# Minibinder variants against a EutP/PduV family protein

The target is a EutP/PduV family microcompartment system protein from Thermodesulfobacteriota.

Target sequence: MKKTMLIGETRAGKSSLIRALSGEEFHSHRAMAVEYFGDFINTPGEFLENSRYYHALITSSADCDTLIMVQDATRNTSLFPPLFAPIFNRPVVGVISKMDAPNANAERAELFLRNAGARTIVPTSAKDGTGIDVLRDMLD

Starting binder: GEKERKRLVKELKEFKNEILENYVGKDFLEEKEFKDDNGNVLAKVTIKKKKGKGVVVTVEVSPEIEIKLLEEFDKIIFKFVKEFEREEKEAQ

Structure prediction before any mutation:
Amino acid sequence: MKKTMLIGETRAGKSSLIRALSGEEFHSHRAMAVEYFGDFINTPGEFLENSRYYHALITSSADCDTLIMVQDATRNTSLFPPLFAPIFNRPVVGVISKMDAPNANAERAELFLRNAGARTIVPTSAKDGTGIDVLRDMLD
Amino acid sequence: GEKERKRLVKELKEFKNEILENYVGKDFLEEKEFKDDNGNVLAKVTIKKKKGKGVVVTVEVSPEIEIKLLEEFDKIIFKFVKEFEREEKEAQ
């Protein structure tokens, strides 16, 4: 499986996505913590919230095969700056999380990810499995 | 600076190597704080293994951590995760 780094705001569902993709238990527990599990690097949402850490995200991504930018479908805002994805100079997949939620808005989340520069976008739910097989096939 | 960064990188390599050398298939949780020359904690690395689960490494970072140090830690830790998984698989 491709070495995959996840970027997304706190509670966007990054840990749930890792569990769904790997089929193993994984729980994120701590603020300001980078977590390494299997072929995944789970970055803290705080690194996205504070631009002084963008350089750390960019540098760590250089060793990855693919980046995943996770956008929560229930959020009416996005923390991803415009044209953020091209900065990483790596393949980027936009993932819409929480598609099972009754207030999910896929069109809004897709717009956020496209504005950030992601071109490949996969709607998912770790809870009901939507899009997980598609995403996993992209990472194989 | 650079001397401090090289010391901390060496400490991380020693920490992960000891874990690899002593692993006998049992659950463990090992952690180590990495401190600057003034005693301030720059990072805390926790390596956790439960039977039937993949190894998890967590790096809690100080907001003031030098970017170059974090870069070096990232490389070492990801390599460790792959090495651990390979050795665990071979031991079965």

All structures and binding effects here are computed rather than measured.

## Strand 3 and its neighbours

The first mutant swaps binder Val55 to Asn and Lys75 to Ser. Val55, in a loop, grazes target residues 36–38, while Lys75, on helix 2, rests against target Asp63. With these swaps, the predicted association deteriorates sharply. No reliable pose emerges to show why, and the parent stays.

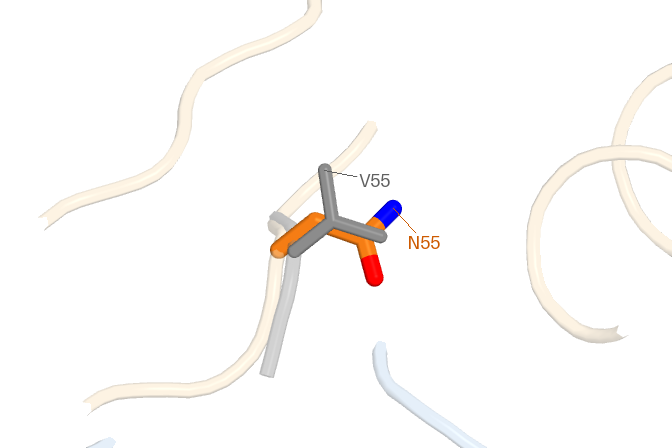
Val55 to Asn, with the old side chain gray and the new one orange; target residues, blue in close-ups, are too distant to appear. Each close-up shows one of several predicted models, with close polar atoms joined by dashes; the text goes by what most predictions agree on, which may be fewer bonds.

Glu85 to Leu alters a helix 2 residue that only brushes target Gly38. The change seems to hurt predicted binding and is dropped. The mutant cannot be placed with confidence, and so faint a contact does not explain the loss.

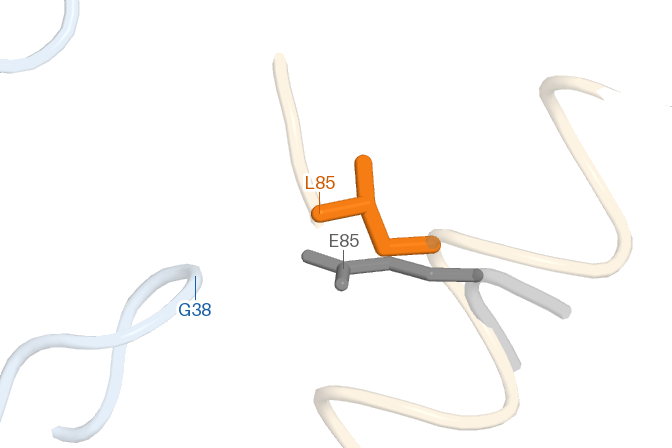
Glu85 to Leu beside target Gly38.

Val57 to Glu and Glu60 to Asn both fall on strand 3. Val57 pairs its backbone with target Tyr36 and lies against it, and Glu60 forms a salt bridge with target Arg30. When introduced into the parent, the swaps greatly impair predicted binding, so neither is kept. The pose is uncertain, but a charge beside target Tyr36 may disturb the strand pairing.

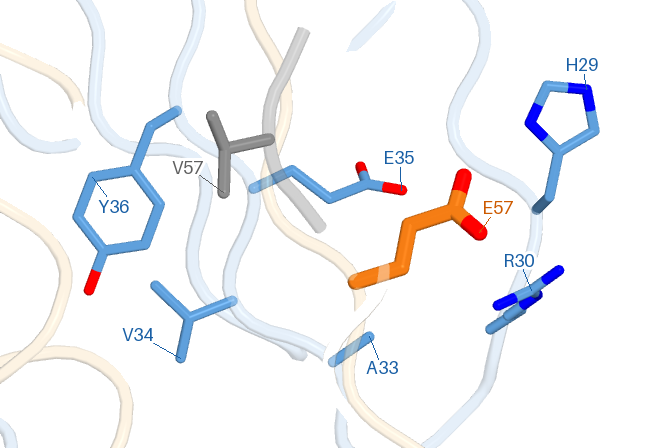
Val57 to Glu, laid onto the parent's pose, near target Val34, Glu35 and Tyr36.

Glu60 to Leu comes with Glu71 to Gln, replacing the partner of target Arg30 and a helix 2 residue hydrogen-bonded to target Thr59. This yields a binder predicted to grip about as firmly as the parent, which stays. Leu60 leans on target Met32, and Gln71 still touches Thr59. Nonpolar contact may offset the lost polar bonds.

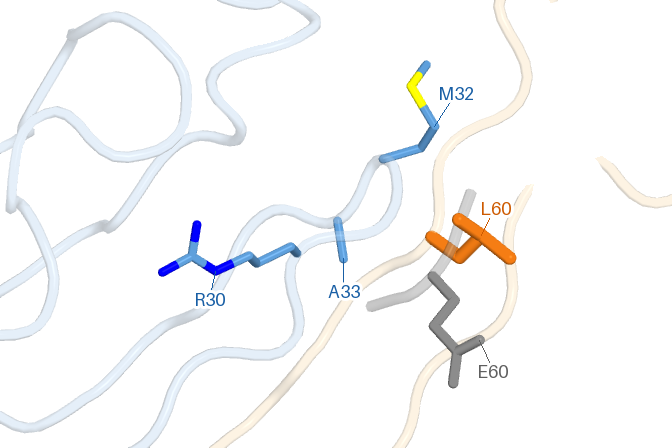
Glu60 to Leu with target Arg30, Met32 and Ala33.

Thr46 to Val, on strand 2, accompanies Gly54 to Ser, in the loop before strand 3. Thr46 hydrogen-bonds to target Arg30, and the Gly54 backbone to target Glu24. With these swaps, the modelled association improves greatly, and the mutant becomes the parent. Val46 makes no lasting contact, whereas Ser54 adds another hydrogen bond to target Glu24 and meets Phe37. Elsewhere, the binder gains contacts with target Arg52 and loses a salt bridge to Glu25. The serine hydroxyl plausibly anchors the loop, though either swap could be responsible.

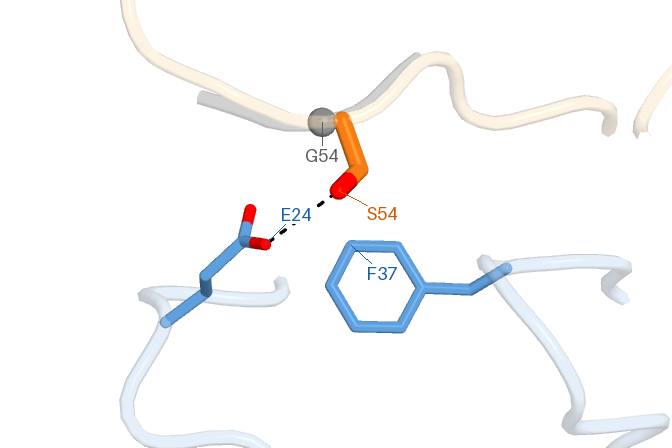
Gly54 to Ser with target Glu24 and Phe37.

## Around the target's Tyr36 and Phe37

Asp74 to Leu changes a helix 2 residue that hydrogen-bonds to target Tyr36 and Ser60 and sits near Asp63. The change seems to help in the prediction and is carried forward. Leu74 lies against target Val34 and Tyr36, and binder Leu70 settles onto target Tyr53 and Ala56. The short aspartate probably held its charge awkwardly close to another acid, a strain that leucine relieves.

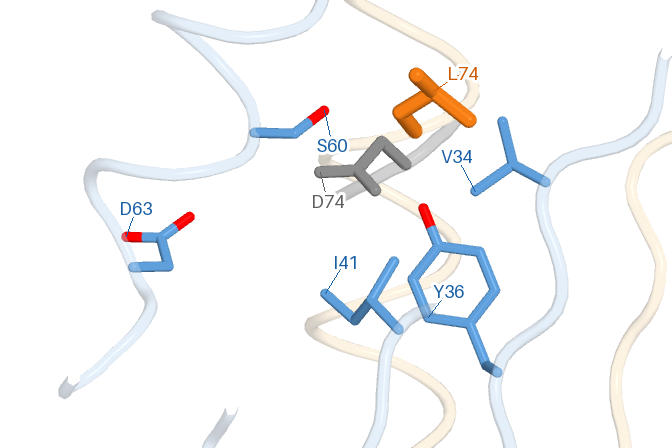
Asp74 to Leu among target Val34, Tyr36, Ser60 and Asp63.

Ser54 to Lys and Ile77 to Val alter the loop residue bonded to target Glu24 and a helix 2 residue resting on target Tyr36. Introduced together, they have essentially no effect on predicted binding and are not kept. Lys54 trades hydrogen bonds for a salt bridge to the same glutamate, apparently an even exchange, and Val77 still reaches the tyrosine.

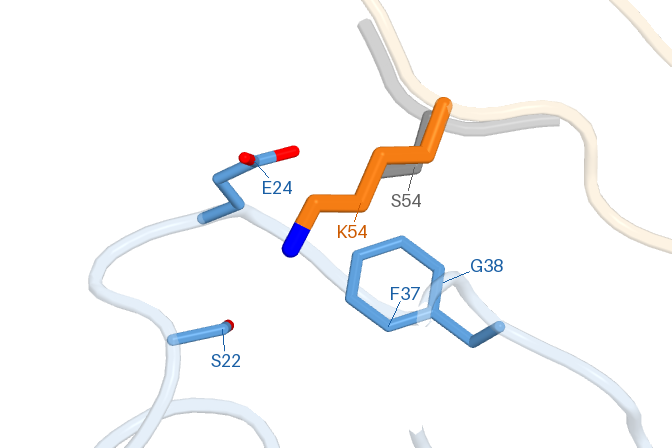
Ser54 to Lys with target Glu24, Phe37 and Gly38.

Next come Val57 to Gln and Glu60 to His. Val57 pairs with target Tyr36, while Glu60 now only skims target His29, Met32 and Ala33. The resulting binder is predicted to grip far less firmly, and the parent stays. Gln57 keeps the pairing and His60 meets target His29 and Ala33, but binder Val61, Leu74 and Val81 lose contacts. A longer, polar residue at 57 may unsettle the surrounding packing, although His60 could contribute.

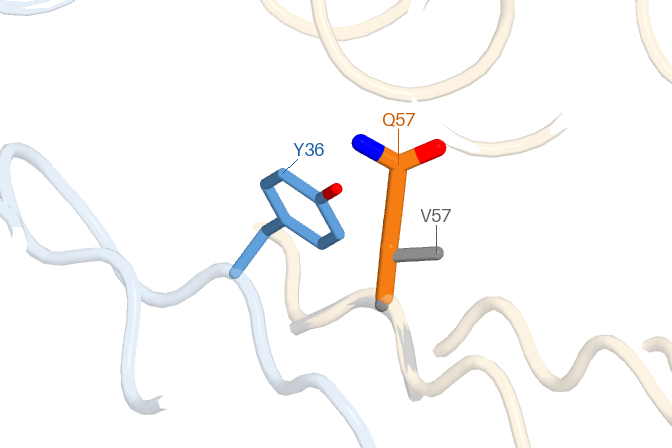
Val57 to Gln against target Tyr36.

Val55 to Leu and Val56 to Leu enlarge the entry to strand 3, where Val55 hardly reaches the target and Val56 touches its Phe37. With both leucines, the predicted association improves, giving a new parent. Leu55 forms a backbone hydrogen bond with target Gly38, and Leu56 stays on Phe37. The gain may come from longer strand pairing, but cannot be assigned to either swap.

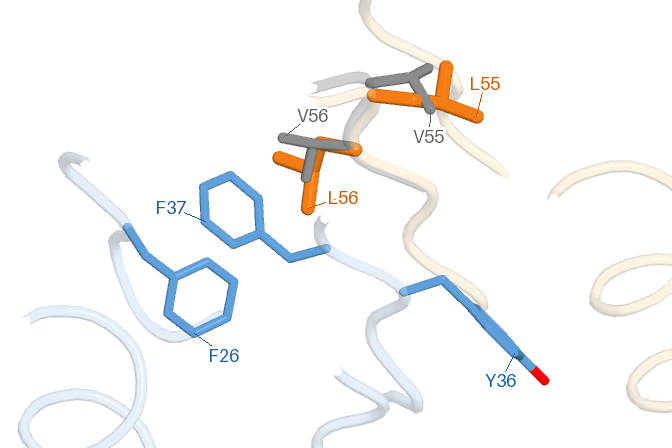
Val55 to Leu and Val56 to Leu with target Phe26, Tyr36 and Phe37.

## Helix 2, strand 3 and the loop between them

Leu74 to Tyr is paired with Phe78 to Tyr. Leu74 contacts target Val34 and Tyr36, and Phe78 nestles among target Lys3, Tyr36, Ile41, Asp63 and Cys64. The change seems to hurt predicted binding badly and is dropped. Tyr74 reaches target Val34 and Phe47, while Tyr78 keeps only Asp63, bonding to its backbone. Binder Leu55 loses its backbone bond. Two bulkier side chains may crowd the helix out of position.

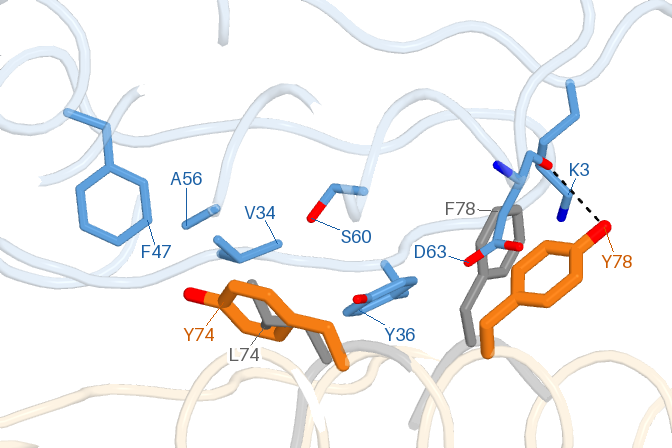
Leu74 to Tyr and Phe78 to Tyr among target Val34, Tyr36, Phe47 and Asp63.

Leu56 to Arg and Ile67 to Glu put charges where the binder touches target Phe37 and, from helix 2, target Arg52 and Tyr53. When introduced, they leave computed binding about level, so the parent stays. Arg56 keeps target Phe37 and adds contact with Phe26, a hydrogen bond to the His27 backbone and a salt bridge to Glu35. Glu67 scarcely reaches target Arg52, so gain and loss may cancel.

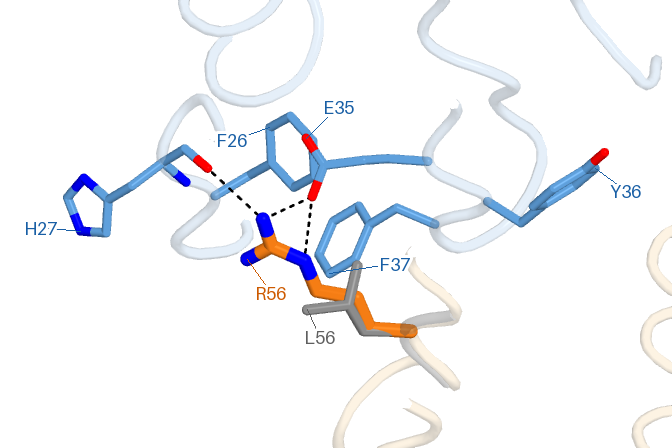
Leu56 to Arg with target Phe26, His27, Glu35 and Phe37.

Pro63 to Val joins Lys75 to Ser. The loop proline touches target Met32 and bonds through its backbone to Arg52, while Lys75 now rests on target Thr59. The pair yields a binder expected to grip about as firmly as the parent, and is not kept. Val63 retains the backbone bond, but both side-chain contacts vanish, suggesting that they matter little. This also casts suspicion on Asn55 in the first mutant, although that parent differed.

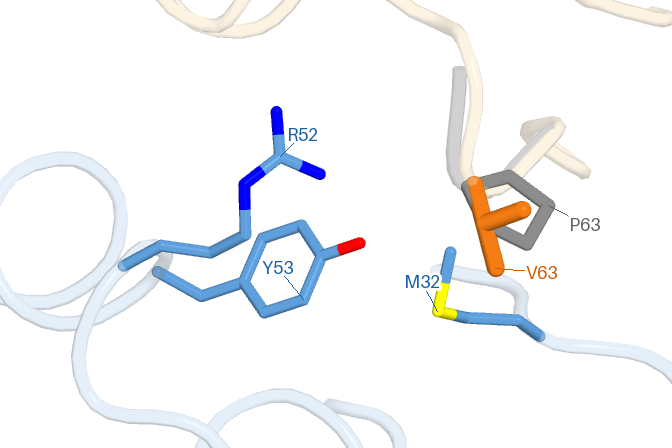
Pro63 to Val with target Met32, Arg52 and Tyr53.

Ile77 to Gln changes a helix residue lying on target Tyr36. With this swap, the modelled association deteriorates, and isoleucine stays. Gln77 still touches the tyrosine, but binder Phe78 loses target Lys3 and Cys64. A polar amide probably covers the ring less well than a hydrocarbon does.

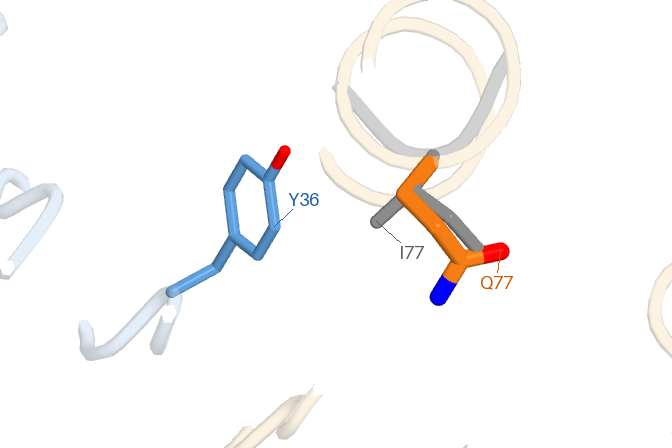
Ile77 to Gln against target Tyr36.

Glu71 to Gln and Leu74 to Glu move an acid one turn along the helix. Glu71 touches target His55, Ala56 and Thr59, and Leu74 target Val34 and Tyr36. The change seems to do little to predicted binding and is left behind. Gln71 hydrogen-bonds to target Thr59 and the His55 backbone, and Glu74 to target Ser60, perhaps offsetting lost packing and the lost bond from binder Leu55. Being longer than aspartate, glutamate may keep its charge clear of target Asp63.

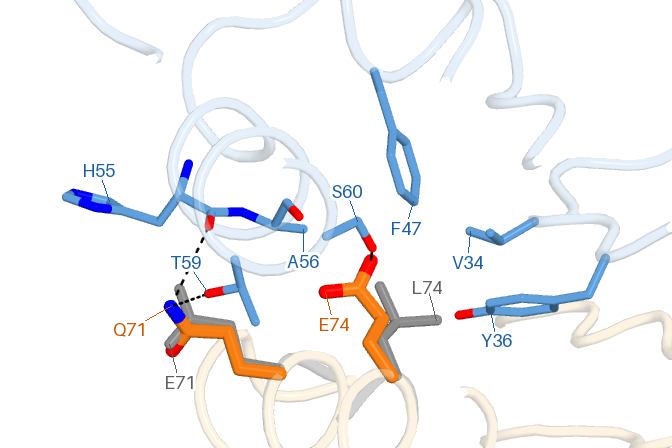
Glu71 to Gln and Leu74 to Glu with target His55, Ala56, Thr59 and Ser60.

Ile77 to Phe and Phe78 to Asn shift an aromatic ring between two binder residues that both touch target Tyr36. When introduced, they have little effect on modelled binding, and the parent stays. Phe77 covers the tyrosine, while Asn78 hydrogen-bonds to it and to the backbone of target Thr59 and Ser60. These bonds may stand in for the old ring's broad packing.

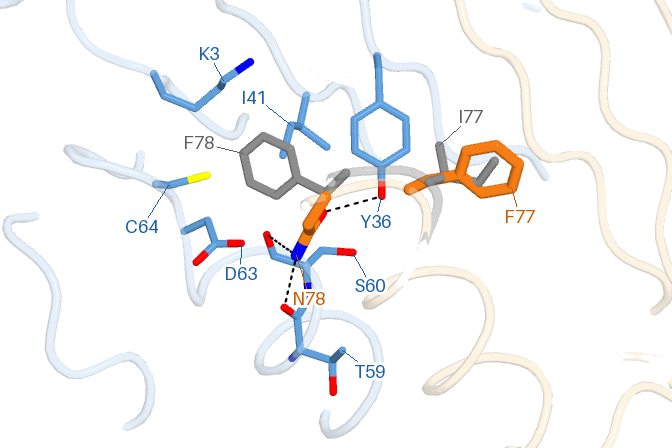
Ile77 to Phe and Phe78 to Asn with target Tyr36, Ile41, Thr59 and Ser60.

Val57 to Arg and Pro63 to Tyr replace the strand partner of target Tyr36 and the loop contact with target Met32 and Arg52. They yield a binder predicted to grip far less firmly, which is discarded. Arg57 keeps the pairing, but the backbone bonds to target Arg52 and Gly38 disappear. A long, charged residue may fit poorly at 57, though Tyr63 could share the blame.

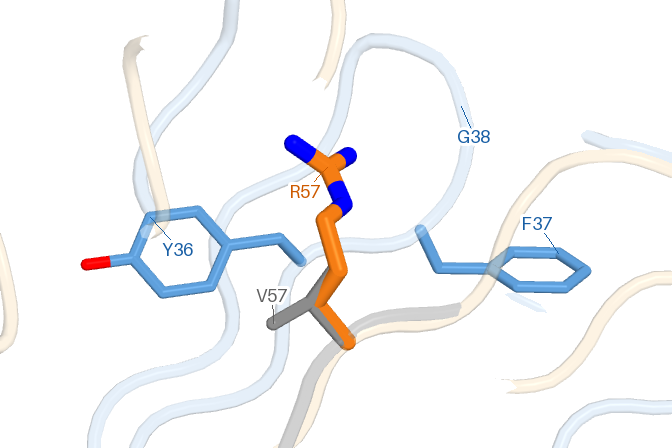
Val57 to Arg with target Tyr36, Phe37 and Gly38.

Glu71 to Leu and Lys82 to Ile remove two helix charges. Glu71 lies on target His55, Ala56 and Thr59, while Lys82 grazes target Lys3 and Asp63. With these swaps, the predicted association seems to hold, and the parent stays. Leu71 keeps target His55 and Ala56, and Ile82 meets target Lys3. Neither charge appears essential.

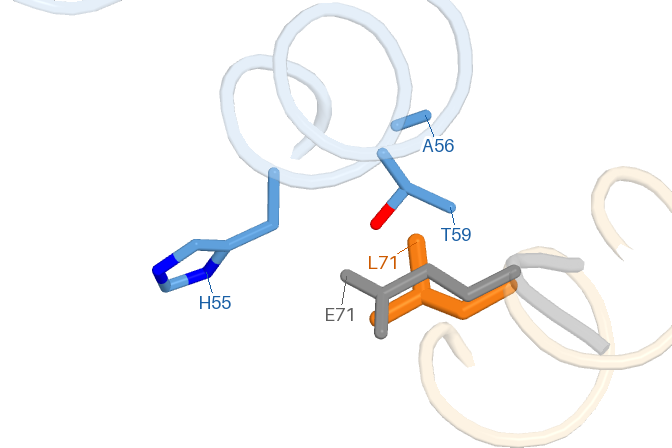
Glu71 to Leu with target His55, Ala56 and Thr59.

## The whole interface

The best design carries Val46, Ser54, Leu55, Leu56 and Leu74, and is predicted to bind far better than the start, with a confidently modelled interface.

Final binder: GEKERKRLVKELKEFKNEILENYVGKDFLEEKEFKDDNGNVLAKVVIKKKKGKSLLVTVEVSPEIEIKLLEEFLKIIFKFVKEFEREEKEAQ

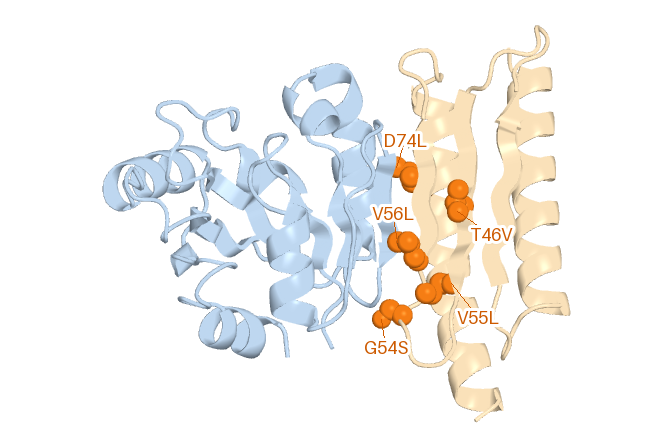
The final complex, with the target pale blue, the binder pale orange and the changed side chains as orange spheres.

The predictions favor a binder whose residues 55–61 pair backbone to backbone with target residues 32–38, while helix 2 covers target Tyr36 and the surface from Arg52 to Asp63. On the binder, they favor valine at 57, a nonpolar side chain at 77 and leucine over aspartate at 74. They also favor hydrogen-bonding Ser54 together with Val46, and leucines together at 55 and 56. Binder positions 71, 75 and 82 appear tolerant, and Glu74 or Asn78 can serve in the pairs tried, where they find hydrogen-bond partners.

The predictions disfavor Gln77, Leu85, tyrosines at both 74 and 78, and probably Asn55. Long polar or charged residues at 57 also look best avoided: each comes with a second swap, but every such mutant is predicted to bind far worse.